Q: A tyrosine sits on a helix in the binding site of the target, Death-on-curing protein from Eubacteriales, with an 85-residue minibinder modelled against it.

The target sequence is: MCQNNIVYLTSEHVFFIYNDALNNFGGEIGLYIDTSDKIESILSQQLPIFGYDKYPSVFQKAAMLLYFFVKSHCFVDGNKRVAIQSAIVFLCLNGYEDCLDDLEGYTMTIEVALSNILENERDEYINYIANWLSKRFI

The starting binder is: RKIFRFFFNDDFNVAVFEEIGDAIIELFESGEITIEEFEEKMNHLIKLIEMAIKSDDVSEEEVKEVKELIKEVKDIIKEYLEANQ

Folding the sequences together gives this model.
Amino acid sequence: MCQNNIVYLTSEHVFFIYNDALNNFGGEIGLYIDTSDKIESILSQQLPIFGYDKYPSVFQKAAMLLYFFVKSHCFVDGNKRVAIQSAIVFLCLNGYEDCLDDLEGYTMTIEVALSNILENERDEYINYIANWLSKRFI
Amino acid sequence: RKIFRFFFNDDFNVAVFEEIGDAIIELFESGEITIEEFEEKMNHLIKLIEMAIKSDDVSEEEVKEVKELIKEVKDIIKEYLEANQ
């Protein structure tokens, strides 16, 4: 067990990722009035509630971040990039190296975006993403 | 990172699938992936295209174009498998 103290992703990290994405790839600049609330809602799911952690592994937390940032449309544009970069940054903050192949990251993010997952299937799907991530990070 | 530029243009763009296909071909022709990995990645691309057809992001007019793209990808797979036995 190498993850005793988890370094959590913050809203500051997310906005840095967003601004970095726009600077490097362009796209439509824009936030919604509820962007910050949506980000905070997603980030709160990293944390256990009275000892219950819905996503106990580092990879399950990264997968949750990827999934919800893809699905929640926090920004006018750049949501897929923020999603994959948030997952990568979270894993790097927790001791993993960013060695993910760009094409694999791109195609997996598109797969998540195109998925049509029922609410009662979501935790199983996030575990699928977590397993996928765990095989590609050292 | 020219592949990631299409994340930020629209929710969906058919050209994205063509760029993925071109990237897979380049990886195989450069020797970076095996013929087995090429087939795997191309089949995954077909899966993505089929998922796009079922989504709200593809118009009825685009469905015909996207279905033709599936046929093109399958033909490419067949061609490369035959050439590499």

How do they meet?

A: Binder helix 1 reaches the target's Phe25, Arg81 and that tyrosine, Tyr106. Helices 2 and 3 lie along the target helix running from Leu103 to Leu114. All structures and binding effects here are predictions from evaluating computer-built interfaces, not measurements. Each variant is compared with the template, the best design so far.

Q: What does I20W do in binder helix 2?

A: It brings a large predicted loss. Ile20 rests against the target's Tyr106 and Thr107, while the variant cannot be placed reliably. Tryptophan is probably too bulky there.

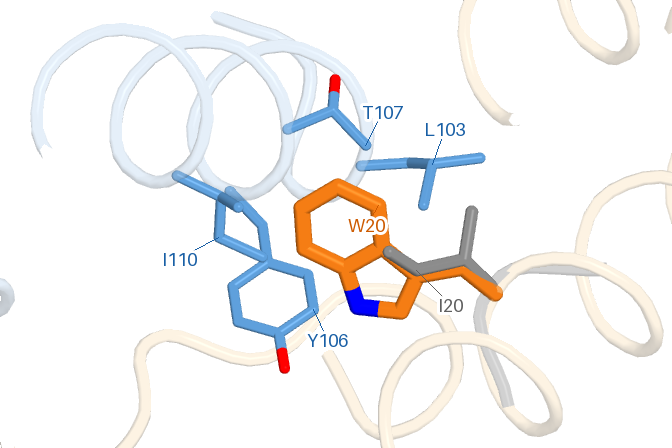
I20W laid onto the earlier pose near target Leu103, Tyr106, Thr107 and Ile110, with the old side chain gray, the new one orange and target residues blue. These views use one predicted model apiece and draw its polar contacts as dashes; the discussion ignores those that don't recur across predictions.

Q: And F4Q, in helix 1?

A: The calculation is indifferent. Glutamine lies against target Phe25 as phenylalanine does, and binder Phe8 adds contact with target Gly26 and Gly27. An aromatic ring seems dispensable at position 4.

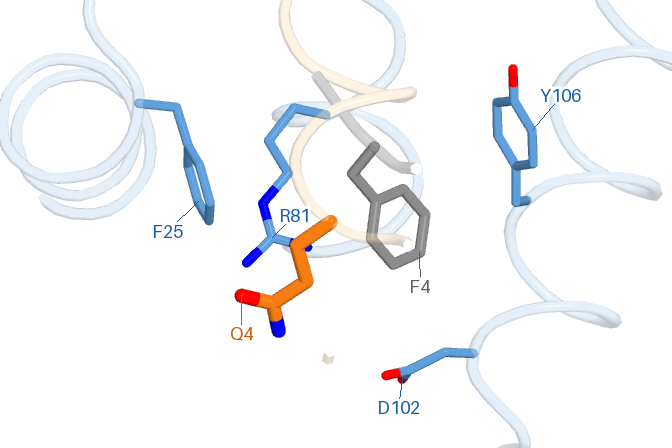
F4Q with target Phe25, Arg81, Asp102 and Tyr106.

Q: What about R1N at the amino terminus, with M51Y in helix 3?

A: The pair is strongly disfavored by the calculation, and no dependable pose emerges. Binder Arg1 has no lasting target contact, whereas Met51 lies across the target's Glu111, Leu114 and Ser115. That casts suspicion on the rigid tyrosine, but this variant cannot separate the edits.

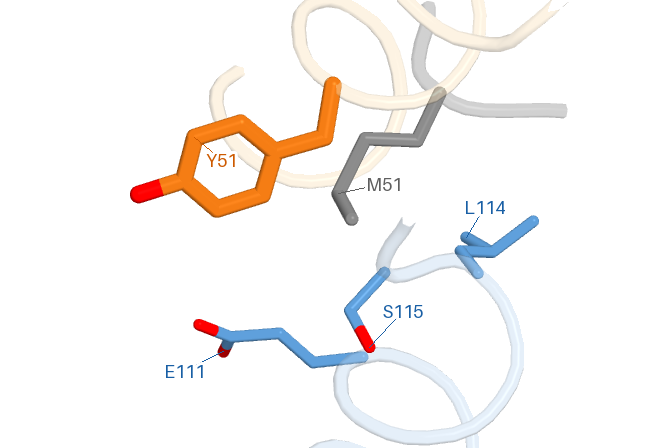
M51Y with target Glu111, Leu114 and Ser115.

Q: How do F8E in helix 1 and L48F in helix 3 fare?

A: Together they give a large predicted loss, with the binder's placement uncertain. In the template, Phe8 leans on target Arg81, and Leu48 nestles among target Thr107, Ile110, Glu111 and Leu114. Charging the first or enlarging the second could spoil the fit.

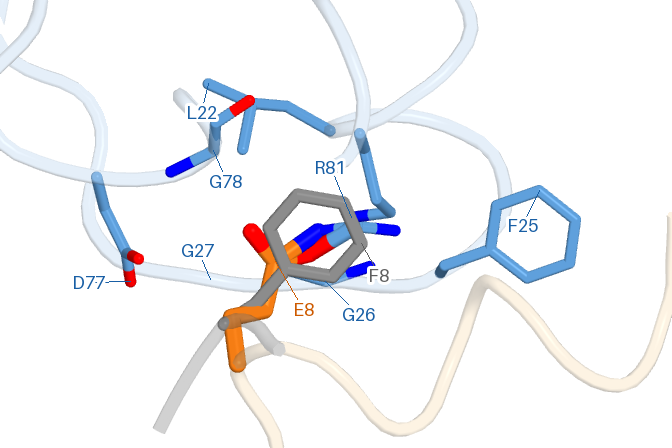
F8E with target Leu22, Phe25, Asp77 and Arg81.

Q: What happens with A52V, in helix 3?

A: It is disfavored by the calculation. Valine touches target Leu114 as alanine does, but binder Met51 loses target Ser115, even as binder Lys2 reaches target Asp102. The branched side chain may nudge this end of the helix away.

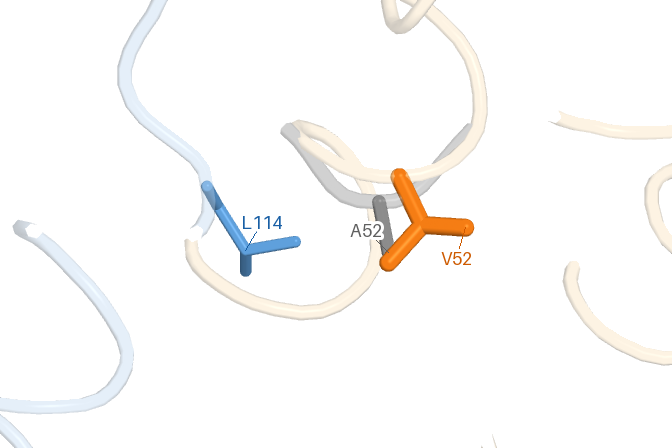
A52V with target Leu114.

Q: And N9R, in the loop after helix 1, with M51L?

A: The prediction hardly moves. Asn9 grazes target Asp77, and arginine only brushes Asp77 and Lys80. Leu51 keeps target Leu114 but gives up Glu111 and Ser115. New contacts, from binder Ile3 to target Phe25 and binder Glu19 to Tyr106, may compensate.

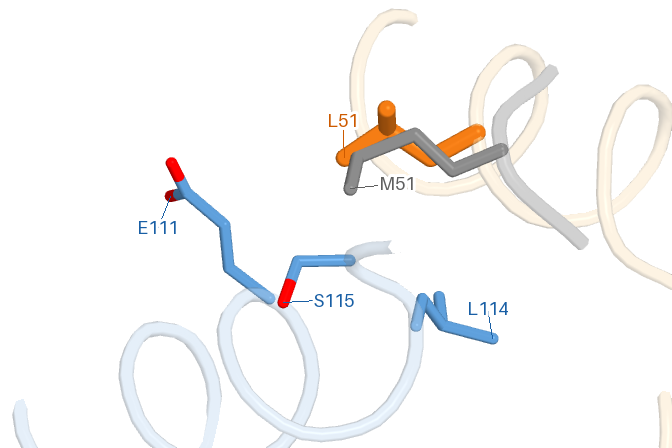
M51L with target Glu111, Leu114 and Ser115.

Q: What does A23D do in helix 2?

A: The result is a predicted loss. Alanine sits against target Leu103, and aspartate loses that contact, plausibly because a charge suits leucine's oily surface poorly. Binder Lys41 also switches its salt bridge from target Glu104 to Asp101.

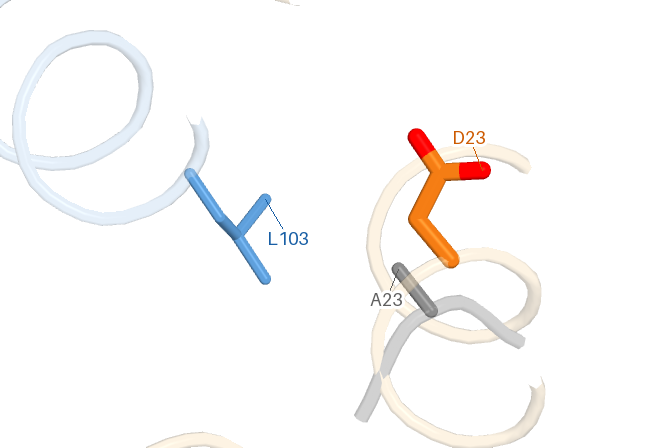
A23D with target Leu103.

Q: How about I3L with F4E, both in helix 1?

A: The calculation rates this level with the template. Leu3 meets target Asp102, where isoleucine has no regular partner. Glu4 merely skims target Phe25 and Asp102, replacing phenylalanine's firmer contact with Phe25. The effects could be small or could cancel.

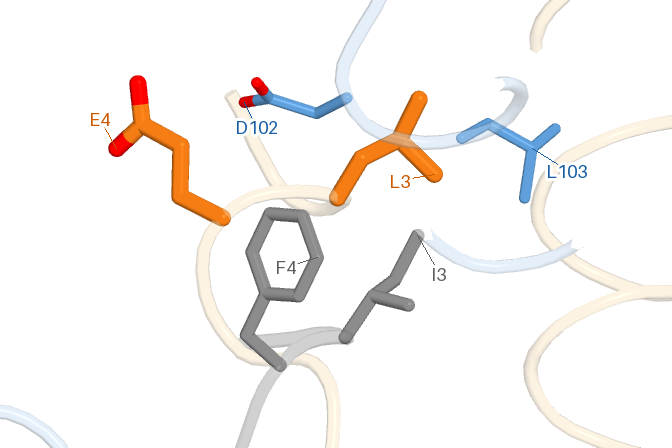
F4E and I3L with target Asp102 and Leu103, the old binder laid onto the new pose.

Q: And F8Y, in the same helix?

A: There is no clear predicted change. Phenylalanine's contact with target Arg81 gives way to tyrosine's faint touch on Lys80. The contacts do not explain why this costs so little.

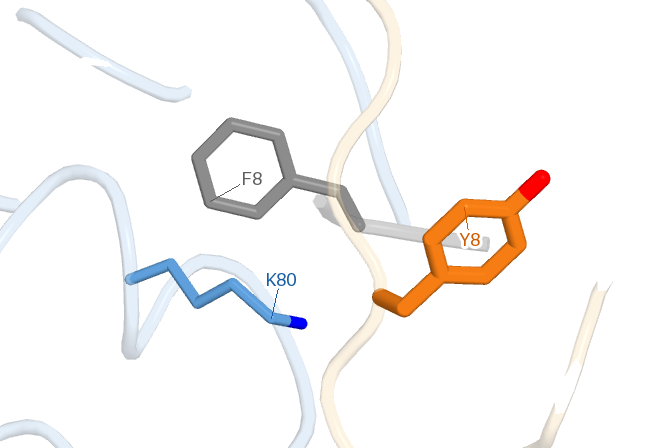
F8Y with target Lys80, the old binder laid onto the new pose.

Q: What about F7L in helix 1, with D11Y in the following loop?

A: The pair comes out neutral in the calculation. Leu7 retains phenylalanine's contact with target Tyr106 and adds Ile110, so another hydrophobic side chain appears to serve. Neither aspartate nor tyrosine at position 11 engages the target consistently.

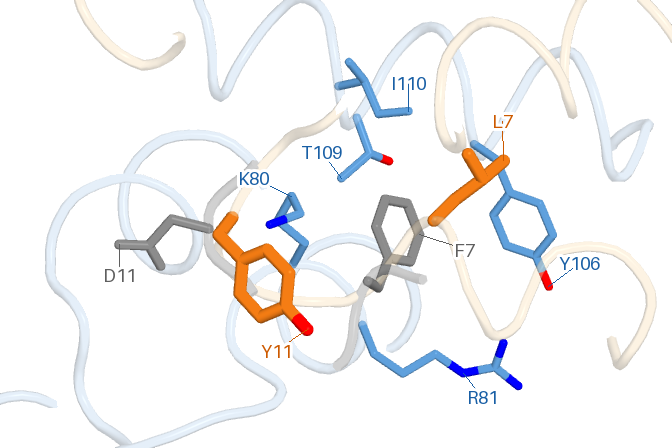
F7L and D11Y with target Lys80, Arg81, Tyr106, Thr109 and Ile110.

Q: How do F6L in helix 1 and N9S in the loop fare?

A: They are favored by the calculation, and this variant becomes the template. Leu6 gives up phenylalanine's glancing contact with target Tyr106. Ser9 trades asparagine's light touch on target Asp77 for a backbone hydrogen bond to Lys80. Binder Phe8 also reaches target Leu22, and binder Glu19 hydrogen-bonds to Tyr106. The loop may settle more closely, though neither edit can be credited alone.

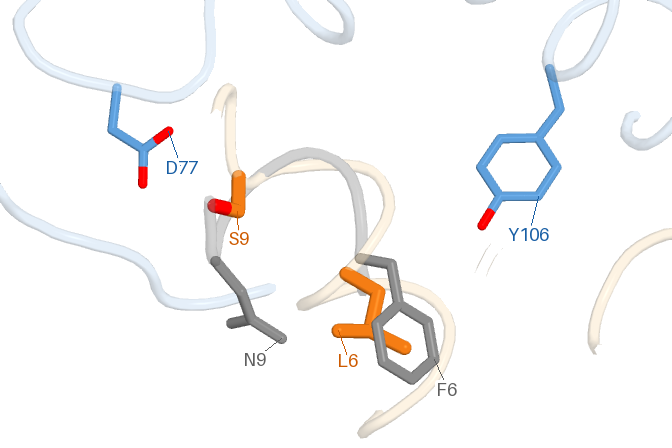
F6L and N9S with target Asp77 and Tyr106.

Q: What does L48M do in helix 3?

A: It produces a large predicted loss. Leucine here contacts target Thr107 and Glu111, while methionine contacts Thr107 and Ile110. Binder Val16 and Phe17 find new partners, but binder Asp10, Ile20 and Lys47 lose target Asp77, Thr107 and Glu111, respectively. Leucine's branched shape may set how the whole binder sits.

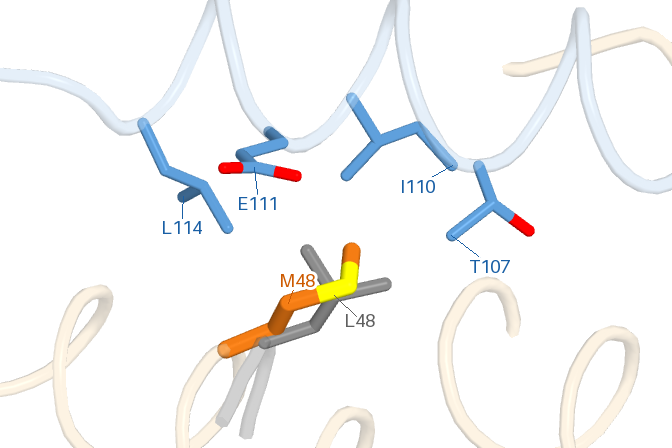
L48M with target Thr107, Ile110, Glu111 and Leu114.

Q: And K41L, earlier in that helix?

A: The calculation strongly disfavors it. Lysine forms a salt bridge with target Glu104, which uncharged leucine cannot replace. Binder Glu19 and Ile20 also part from target Tyr106, although Leu48 gains Ile110. The charge pair probably helps anchor the helices.

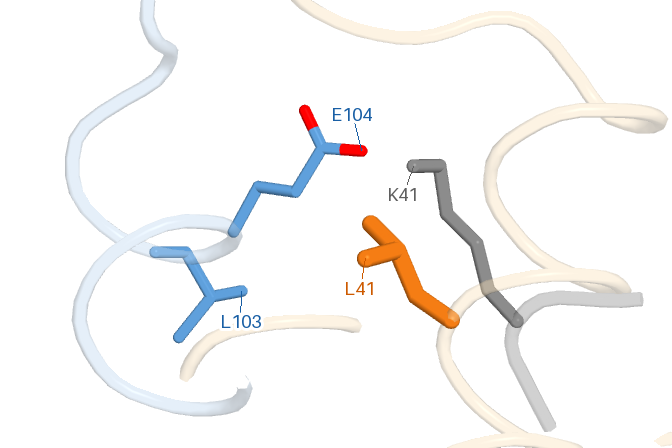
K41L with target Leu103 and Glu104.

Q: What about F4E alone, on the current template?

A: It gives a predicted gain and joins F6L and N9S in the template. Glutamate keeps phenylalanine's contact with target Phe25, adds a salt bridge to Arg81, and lies against Tyr106 while hydrogen-bonding to it. Binder Asp10 swaps its salt bridge with target Lys80 for a hydrogen bond to His73, and binder Glu19 and Ile20 leave Tyr106.

Neutral glutamine cannot make Glu4's salt bridge, and the earlier variant pairing F4E with I3L lacks it too. The benefit therefore seems to need both the charge and suitable surroundings.

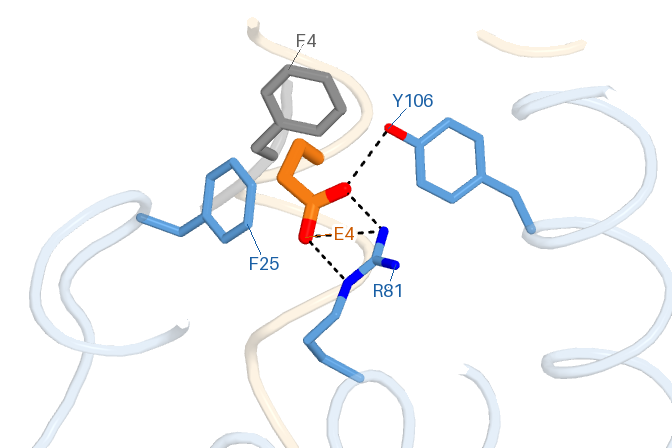
F4E with target Phe25, Arg81 and Tyr106.

Q: And M51Y by itself?

A: That is disfavored by the calculation. Of methionine's target partners, tyrosine keeps Glu111 and loses Leu114 and Ser115. Binder Ala52 also leaves Leu114, and Asp10 loses a hydrogen bond to the backbone of target Asn79, though Val16 gains Ile110. Since the neutral variant containing Leu51 keeps Leu114, that contact may be the one that matters.

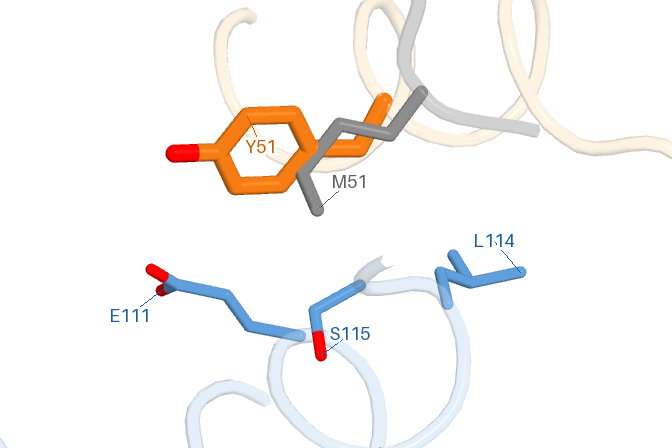
M51Y with target Glu111, Leu114 and Ser115.

Q: How do L27K in helix 2 and K47Y in helix 3 fare?

A: The calculation favors them, and both are carried forward. Leu27 only grazes target Leu103, whereas lysine lays its chain against it and forms a salt bridge with Asp101. Tyr47 rests on target Glu111 in place of lysine's salt bridge. Binder Glu32 ends up near the like-charged Asp101, and Asp10 loses its hydrogen bond to the Asn79 backbone. Lys27 offers a plausible explanation, but neither edit is tested alone.

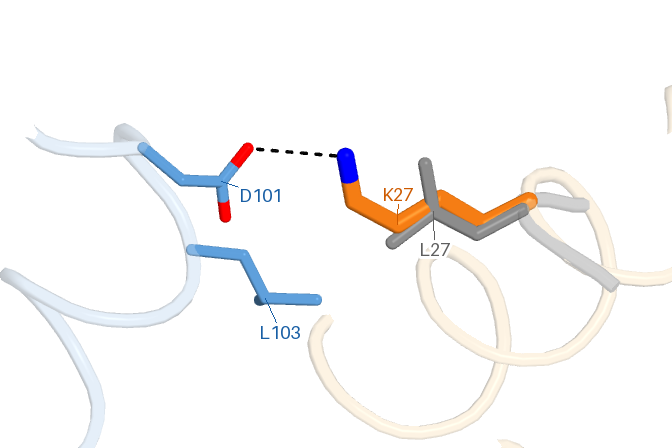
L27K with target Asp101 and Leu103.

Q: Which design is best overall?

A: The one combining F4E, F6L, N9S, L27K and K47Y. It shows a large predicted gain over the start, with a confidently modelled interface.

Its sequence is: RKIERLFFSDDFNVAVFEEIGDAIIEKFESGEITIEEFEEKMNHLIYLIEMAIKSDDVSEEEVKEVKELIKEVKDIIKEYLEANQ

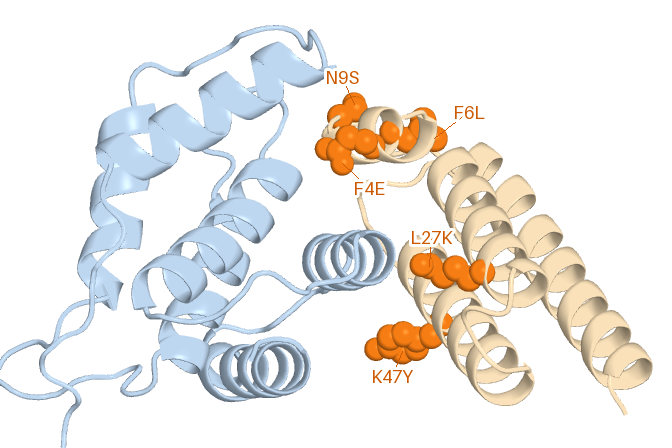
The whole final complex, with the target pale blue, the binder pale orange and side chains that differ from the start as orange spheres.

Q: What does this target want from a binder?

A: The predictions favor close-fitting hydrophobic side chains along the target helix from Leu103 to Leu114: binder Ile20 and Leu48, small Ala23 and Ala52, and Met51, where leucine may also serve. They favor complementary charges around these, with binder Lys41 at target Glu104, Glu4 at Arg81 and Tyr106, and probably Lys27 at Asp101.

In the final model, binder Phe7 sits among target Lys80, Arg81, Ile84, Tyr106 and Ile110, and Phe8 lies between Leu22 and the Asp77 loop, although related side chains appear tolerated at both positions on the starting design. Binder Ser9 and Asp10 add hydrogen bonds, while His44 and Tyr47 meet target Glu111.

The predictions argue against extra bulk at binder positions 20, 51 and 52, a negative charge beside target Leu103, and giving up Lys41. At position 48, even methionine is a poor substitute for leucine.